The starting design is a 72-residue minibinder set against a VOC family protein from Micrococcales.

Target (possibly one domain of the protein): MISESTAVATFSTDSIDDAIAFYGTTLGLQVLGPDTVGVEDAMVVRAAGGTAAFIYLKDDHVPATHTVLTLLVDDLDAVVAELGRAGVKPELLEWTDEQGIARGVEGMPPSAWVKDPAGNWVCFTEADMALAGGAAAA

Starting binder: GGVMPSMRQDPGKATPFLIAYDQDPDNPGVLTIRQVRRVTLPRTASREEWIAEMQKAFDELMAAVAAEDAAN

Modelled complex:
Amino acid sequence: MISESTAVATFSTDSIDDAIAFYGTTLGLQVLGPDTVGVEDAMVVRAAGGTAAFIYLKDDHVPATHTVLTLLVDDLDAVVAELGRAGVKPELLEWTDEQGIARGVEGMPPSAWVKDPAGNWVCFTEADMALAGGAAAA
Amino acid sequence: GGVMPSMRQDPGKATPFLIAYDQDPDNPGVLTIRQVRRVTLPRTASREEWIAEMQKAFDELMAAVAAEDAAN
Repeated sequence: MISESTAVATFSTDSIDDAIAFYGTTLGLQVLGPDTVGVEDAMVVRAAGGTAAFIYLKDDHVPATHTVLTLLVDDLDAVVAELGRAGVKPELLEWTDEQGIARGVEGMPPSAWVKDPAGNWVCFTEADMALAGGAAAA
Repeated sequence: GGVMPSMRQDPGKATPFLIAYDQDPDNPGVLTIRQVRRVTLPRTASREEWIAEMQKAFDELMAAVAAEDAAN
């Protein structure tokens, strides 16, 4: 039944090795690489709570001009600091401050966008992770 | 519940989306979308103009969520 389905995000990259390094090492997410997936040109990314993305190599990859993945986090400043140590800075957008953080709207949680190595837009937004599925993974 | 953004870049303009959601307490990985608002301005608009319009959209978003809660 379609109503019982589980969704998986899908988008492309121009380098599987770069994507593995970014999502796995830089972002610290669980990555299932080609050896586990069983093909050389694909990978899987998992976040806490079971959300997953399928990413494949595409020879004619064109980066999307829109957000392809949003990650809900419990401390955006800590995430941005961690990204900065890895050399990744939030992108400057028209509604962000000079550090690339969107926090000027009162009542709205802060957010930041980065580009993955293939130019895809990834958003981090602050949320109460206790409500998002329990305590953060140890 | 919470609010998360998304965005779309177009030539000469940008469109942030504001998305109010709840999590299903029985299925924590499932989000229910409550309300959506968007703002579109030229990229030449000042940061203050962007923030003011996004604040207005956020306030309208939260008022609509509150109206839904009151109706149920």

The binder's first strand lies along the target's sheet. Binder Met7 and Gln9 pair through their backbones with target Thr67 and Thr65, while binder Pro5 and Met7 rest against target Trp113. The second strand and the helix cover target loops around Trp95 and Val105 to Met108. All structures and binding effects here are computed, not measured. Mutations are always in the binder, and each mutant is built on and compared with the baseline, the best design so far.

## G29Y+F58Y

Gly29, in a loop, only grazes target Gly49, and Phe58, in the helix, packs against target Val105, Gly107 and Met108. For G29Y+F58Y, the model expects binding to rise, so this becomes the baseline.

Tyr29 reaches target Ala48, Gly49 and Met129. Tyr58 keeps the old packing and adds a hydrogen bond to the backbone of target Gly107. Either could help, since both add contact without giving any up.

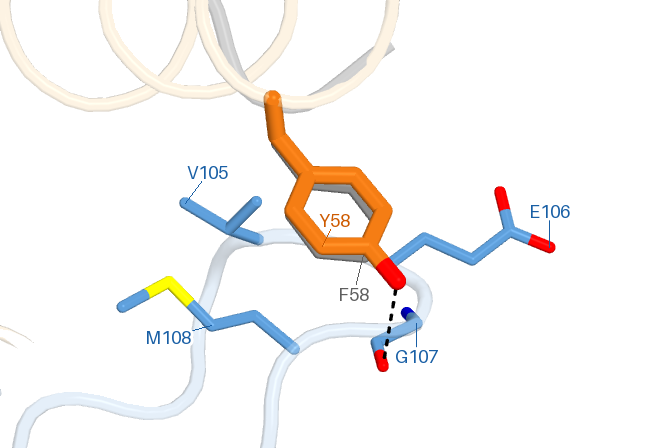
F58Y beside target Val105 to Met108, with the old side chain gray, the new one orange and target residues blue. Each close-up shows one of several predicted models, with close polar atoms joined by dashes; the description keeps to bonds found in a majority of the models.

## L18V+I51F

Leu18, on the second strand, touches target Met108, and Ile51, in the helix, touches target Gly104. Following L18V+I51F, the complex shows sharply impaired predicted binding.

No reliable pose emerges. Valine may fall short of the methionine, or phenylalanine may crowd the target loop.

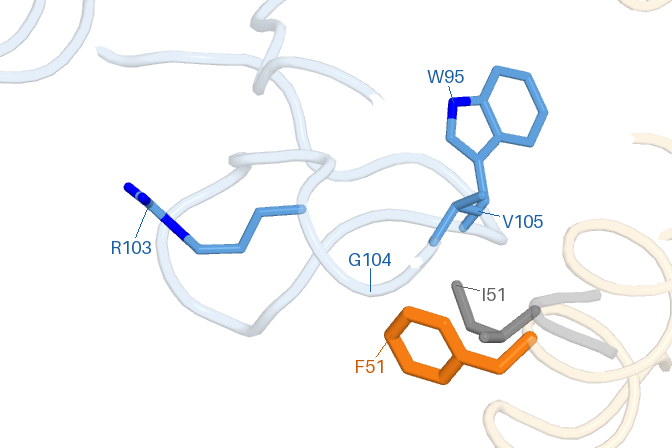
I51F overlaid on the baseline pose, near target Trp95, Gly104 and Val105.

## M4E+P5L+R43L

Met4 brushes target Thr70, Leu72 and Thr125. Pro5 nestles among target Met108, Ser111, Trp113, Cys123 and Thr125, and Arg43 forms a salt bridge with target Glu94. The computed verdict on M4E+P5L+R43L is a large loss.

The model cannot place this mutant confidently. Leucine cannot keep the salt bridge, and glutamate brings charge near a target leucine, so there are several suspects.

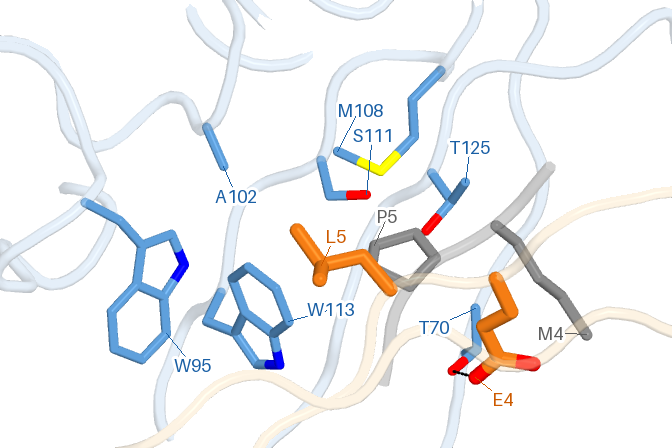
P5L and M4E near target Thr70, Met108, Trp113 and Thr125.

## P5H+M7Y

Pro5 sits by target Ser111 and Trp113, while Met7 packs against target Trp95, Trp113 and Trp121. For P5H+M7Y, the model expects binding to fall steeply.

The pose becomes uncertain. Flexible methionine can mold itself to tryptophans, and rigid rings at these two positions may not fit.

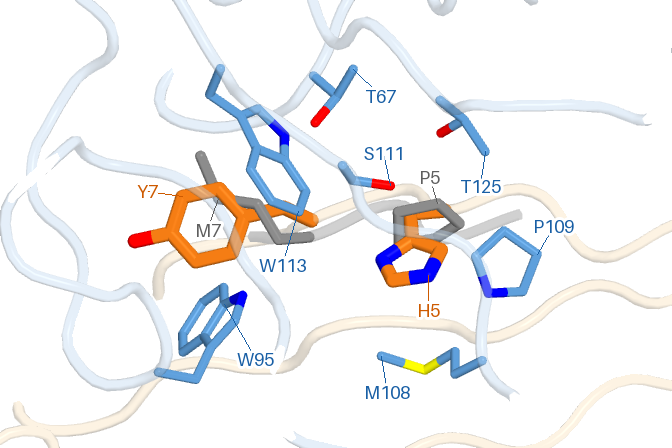
P5H and M7Y near target Thr67, Trp95, Ser111 and Trp113.

## P5S+W50N

This mutant replaces Pro5, against the target's sheet, and Trp50, which lies on target Glu94 and Trp95. Following P5S+W50N, predicted binding is much weaker.

There is no dependable pose to inspect. Asparagine offers far less surface than tryptophan, which could explain the loss whatever serine does.

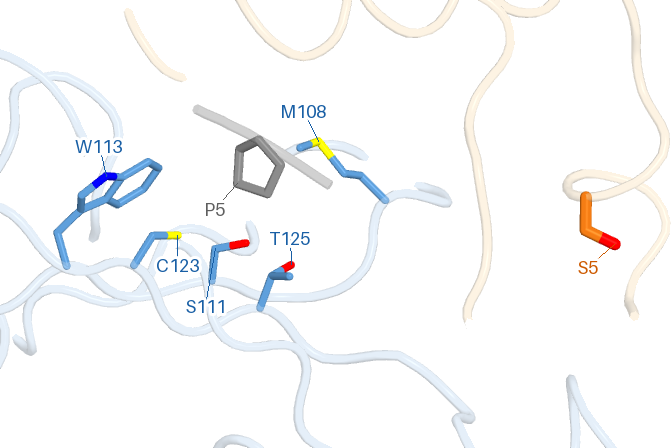
P5S overlaid on the baseline pose, among target Met108, Ser111, Trp113, Cys123 and Thr125.

## L18M+L31F+Q55F

Leu18 contacts target Met108, and Leu31 only skims target Leu72. Gln55 packs on target Val105 and Glu106 and hydrogen-bonds to the latter's backbone. L18M+L31F+Q55F comes out as a heavy predicted loss.

No convincing complex forms. Phe55 cannot make glutamine's hydrogen bond, though the other mutations may also disturb the binder's own packing.

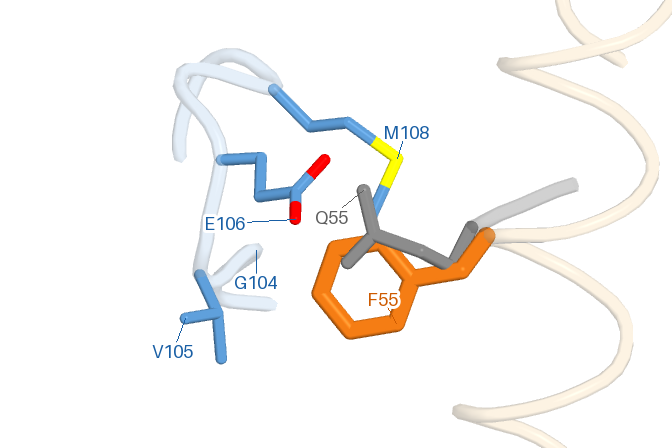
Q55F beside target Gly104, Val105, Glu106 and Met108.

## M7I+P16Y+I51S

Met7 and Pro16 both touch target Trp95, and Ile51 meets target Gly104. For M7I+P16Y+I51S, the model expects a large drop in binding.

The placement is unreliable. Isoleucine branches close to the backbone, tyrosine adds bulk and serine removes nonpolar surface, so any of them could spoil the fit around these loops.

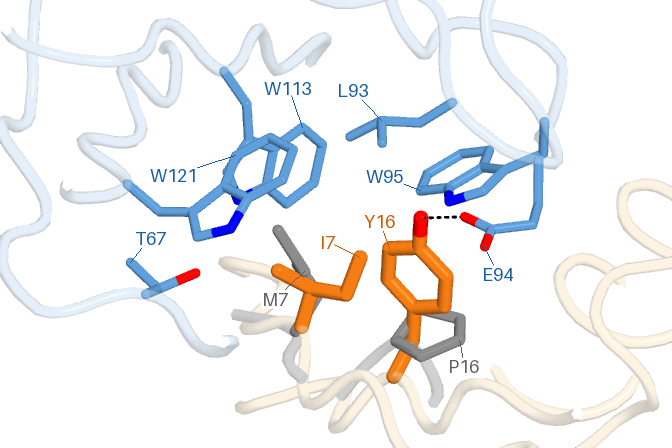
M7I and P16Y near target Thr67, Trp95, Trp113 and Trp121.

## P16V+Y29G+W50F

Pro16 and Trp50 lie against target Trp95, and Tyr29 covers target Ala48, Gly49 and Met129. Following P16V+Y29G+W50F, the complex shows greatly impaired predicted binding.

Val16 and Phe50 keep their predecessors' partners, but Gly29 has no lasting contact. Binder Ala14 also leaves target Trp95, while binder Met7 and Gln9 gain contacts with target His66 and Glu94, respectively. Losing the tyrosine is the most visible cost, though looser packing around that tryptophan may matter too.

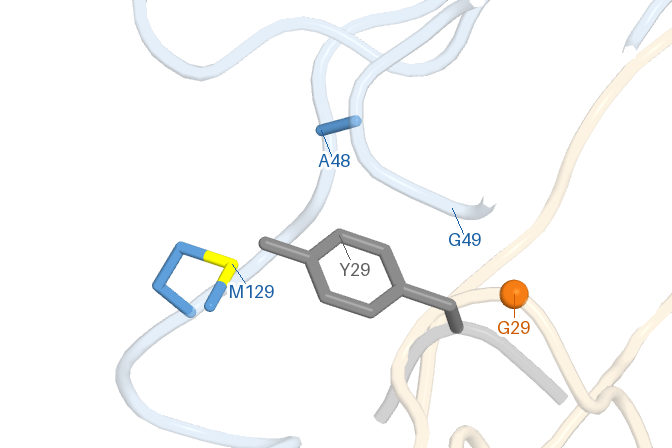
Y29G beside target Ala48, Gly49 and Met129.

## S6R+M7V

Ser6 makes only glancing contact with target Thr67 and Trp113, next to Met7 in its tryptophan cluster. The computed verdict on S6R+M7V is a large loss.

The model finds no trustworthy pose. Every Met7 replacement so far has fared poorly, suggesting that a long, unbranched side chain suits the site, but none was tested alone.

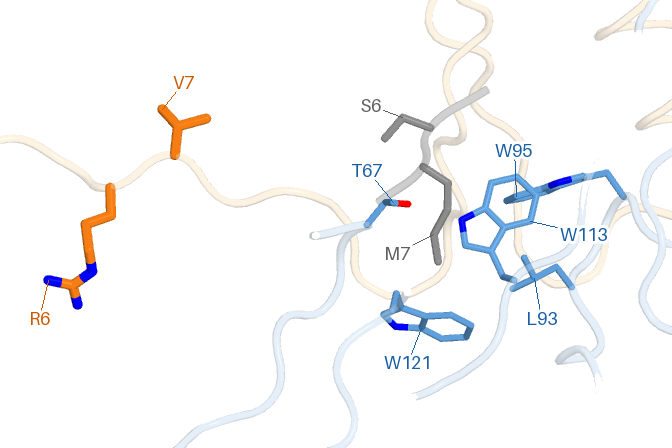
M7V and S6R overlaid on the baseline pose, near target Thr67, Trp95, Trp113 and Trp121.

## P5Q+Q9R+Q23R

Pro5 packs around target Trp113, Gln9 hydrogen-bonds with target Thr65, and Gln23 hardly reaches target Asp128 and Met129. For P5Q+Q9R+Q23R, the model expects binding to rise, and all three mutations join the baseline.

Gln5 packs on target Ser111 and Trp113 and hydrogen-bonds to that serine, while its backbone bonds to target Thr70 and Thr125. Arg9 keeps the strand pairing, touches target Leu93 and forms a salt bridge with target Glu94. Arg23 bridges to target Asp128 and touches target Ala130. In the binder's helix, Arg47 gains a bond to the backbone of target Arg103, and Ile51 replaces Met54 against target Val105.

Matching arginines to acidic residues plausibly helps. Replacing proline also frees a backbone NH, but so did leucine, histidine and serine. Glutamine may fit better, or simply have better accompanying mutations.

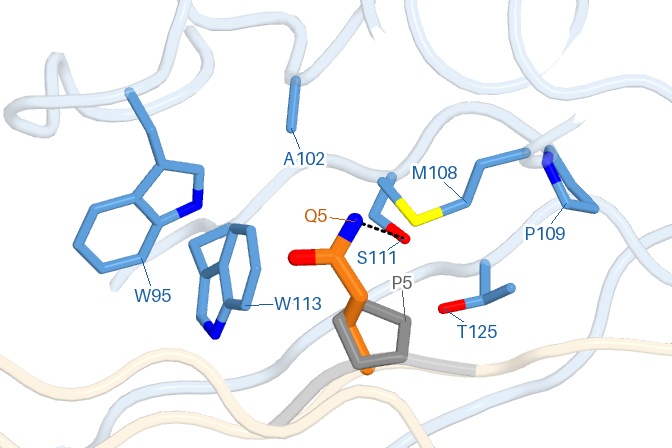
P5Q among target Met108, Ser111, Trp113 and Thr125.

## W50F+D59K

Trp50 rests on target Glu94 and Trp95, whereas Asp59 has no stable target contact. Following W50F+D59K, predicted binding is badly impaired.

The pose is no longer well defined. The smaller ring is the more direct suspect, although reversing a charge could unsettle the helix.

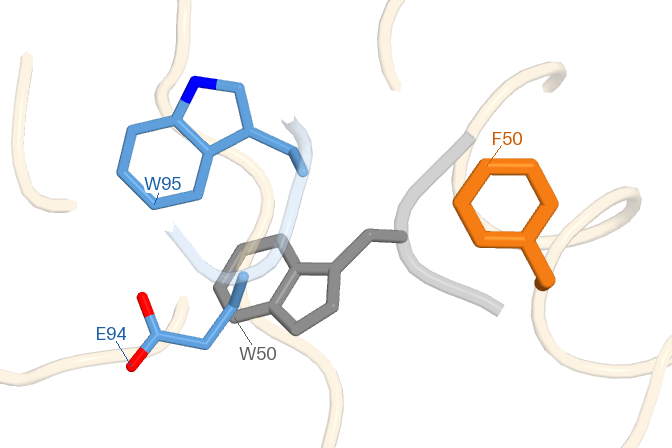
W50F overlaid on the baseline pose, beside target Glu94 and Trp95.

## V3Y+Y21R

Val3 touches target Met108, and Tyr21 packs on target Leu72 while hydrogen-bonding to target Asp128. V3Y+Y21R registers as a major predicted loss.

No clear binding mode remains. Arginine could pair with the aspartate but may cover the leucine poorly, and Tyr3 may be too bulky.

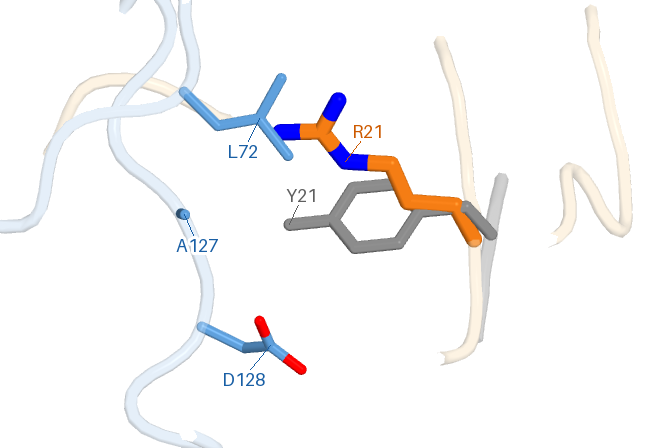
Y21R overlaid on the baseline pose, near target Leu72, Ala127 and Asp128.

## G1N+M4R

Gly1 grazes target Asp128, and Met4 now packs against target Leu72 and Thr125. For G1N+M4R, the model expects binding to fall sharply.

It cannot settle on a pose. Both charges have now appeared at position 4 in losing mutants, which hints that this patch prefers a nonpolar partner.

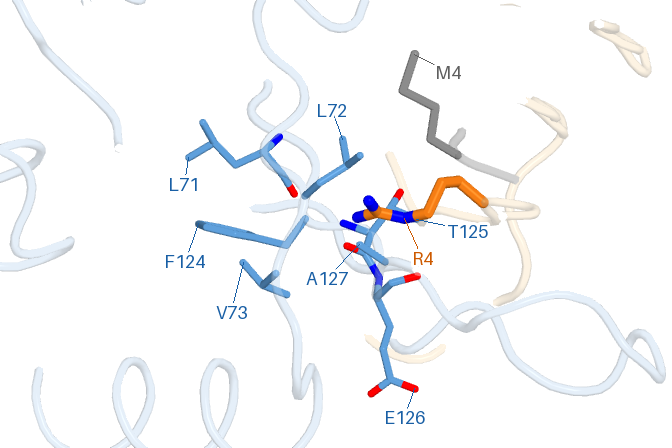
M4R overlaid on the baseline pose, near target Leu72, Thr125 and Ala127.

## G2R+R8Q+W50F

Gly2 has no steady partner, Arg8 leans on target His66, and Trp50 covers target Glu94 and Trp95. Following G2R+R8Q+W50F, the complex shows far weaker predicted binding.

Its placement is doubtful. W50F has now appeared in three poor mutants with different companions, suggesting that the full tryptophan ring matters, without proving it.

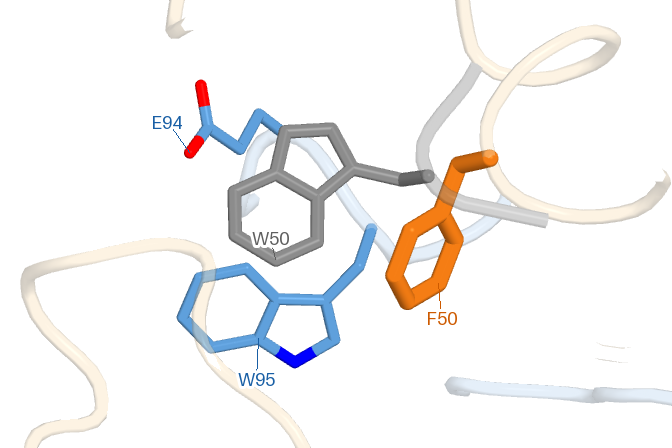
W50F next to target Glu94 and Trp95.

## L18K+R23H+R47I

Leu18 touches target Met108, and Arg23 bridges to target Asp128. Arg47 lies along target Thr96 and Asp97, bonding to the backbones of target Thr96 and Arg103. The computed verdict on L18K+R23H+R47I is a severe loss.

No credible pose results. Isoleucine cannot donate those hydrogen bonds, histidine is a shorter and mostly neutral partner for aspartate, and lysine charges a nonpolar contact. All could contribute.

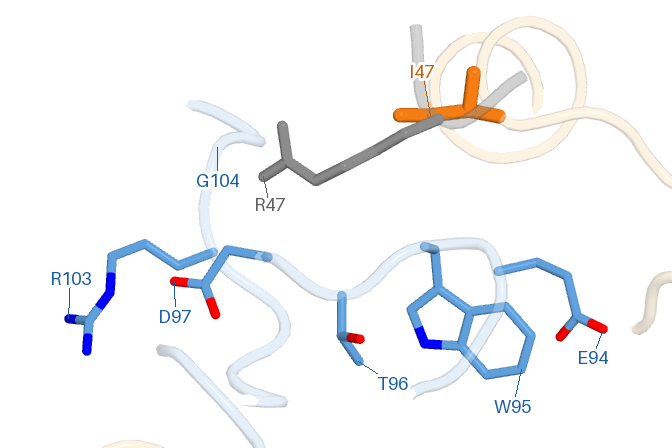
R47I overlaid on the baseline pose, near target Thr96, Asp97 and Arg103.

## I51V+Y58F

Ile51 and Tyr58 both pack on target Val105, and Tyr58 also bonds to the backbone of target Gly107. For I51V+Y58F, the model expects binding to drop a long way.

Although each mutation removes just one heavy atom, the pose becomes unreliable. The helix may need a close fit here, but the starting design had Phe58, so the missing hydroxyl is probably not the whole explanation.

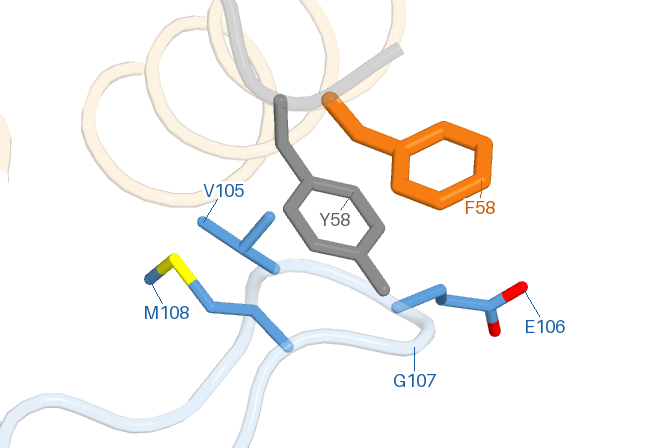
Y58F overlaid on the baseline pose, beside target Val105 to Met108.

## R8Q+R38E

Arg8 packs on target His66, while Arg38, on the third strand, has no consistent target contact. Following R8Q+R38E, the complex shows improved predicted binding, and both mutations enter the baseline.

Gln8 only brushes target Thr65 and His66, and Glu38 stays clear. Binder Arg47 gains target Trp95, while binder Arg9 loses a hydrogen bond to target Thr65 and binder Arg23 leaves target Ala130. These contacts do not explain the gain. The result does make R8Q a less likely culprit in G2R+R8Q+W50F.

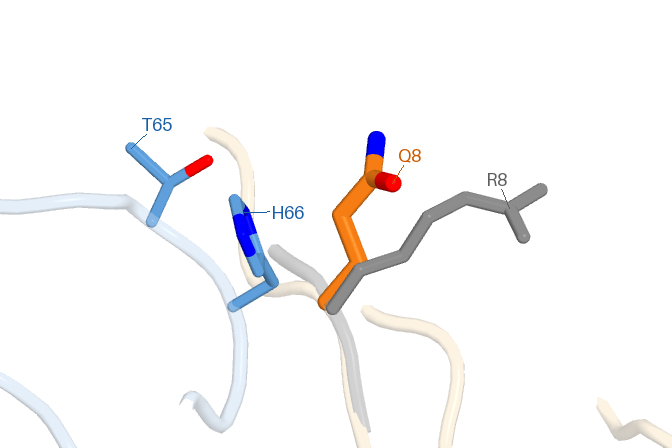
R8Q beside target Thr65 and His66.

## Y21L+Y29F

Tyr21 packs on target Leu72 and Asp128, hydrogen-bonding to the aspartate's side chain and backbone. Tyr29 touches target Ala48, Gly49 and Leu131. The computed verdict on Y21L+Y29F is a large loss.

Leu21 touches only target Met129, Phe29 has no persistent contact, and binder Arg23 loses its salt bridge to target Asp128. The tyrosines probably hold this edge of the interface together, though their contributions cannot be separated.

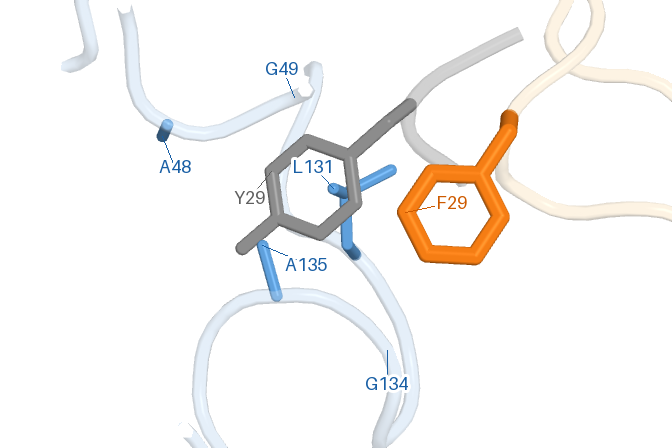
Y29F near target Ala48, Gly49, Leu131 and Ala135.

## What the predictions favor

The best design carries P5Q+R8Q+Q9R+Q23R+G29Y+R38E+F58Y. It has a confidently modelled interface and is predicted to bind far better than the start.

Final binder: GGVMQSMQRDPGKATPFLIAYDRDPDNPYVLTIRQVREVTLPRTASREEWIAEMQKAYDELMAAVAAEDAAN

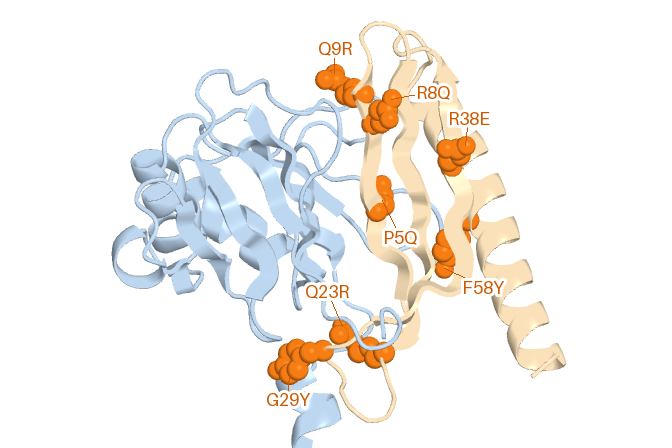
The final complex, with the target pale blue, the binder pale orange and side chains that differ from the start as orange spheres.

Every mutant combined mutations, so preferences at single positions are inferences. The predictions favor a first strand paired with target Thr65 and Thr67, carrying a nonpolar side chain at position 4, glutamine at 5 and flexible methionine at 7 against the target's tryptophans. Binder Trp50 supplies a broad ring against target Trp95, while binder Leu18 and Ile51 give closely sized nonpolar contacts with target Met108 and Val105.

Around that center, they favor binder arginines at 9 and 43 for target Glu94 and at 23 for target Asp128. Binder Arg47, Gln55 and Tyr58 donate hydrogen bonds to the target's loop backbone, and binder Tyr21 and Tyr29 hold the edge near target Asp128 and Leu131.

The changes to avoid, on these predictions, are charge at binder positions 4 or 18, branching or rings at 7, a smaller side chain at 50, resizing 51, and removing the groups that hydrogen-bond to the target's loops.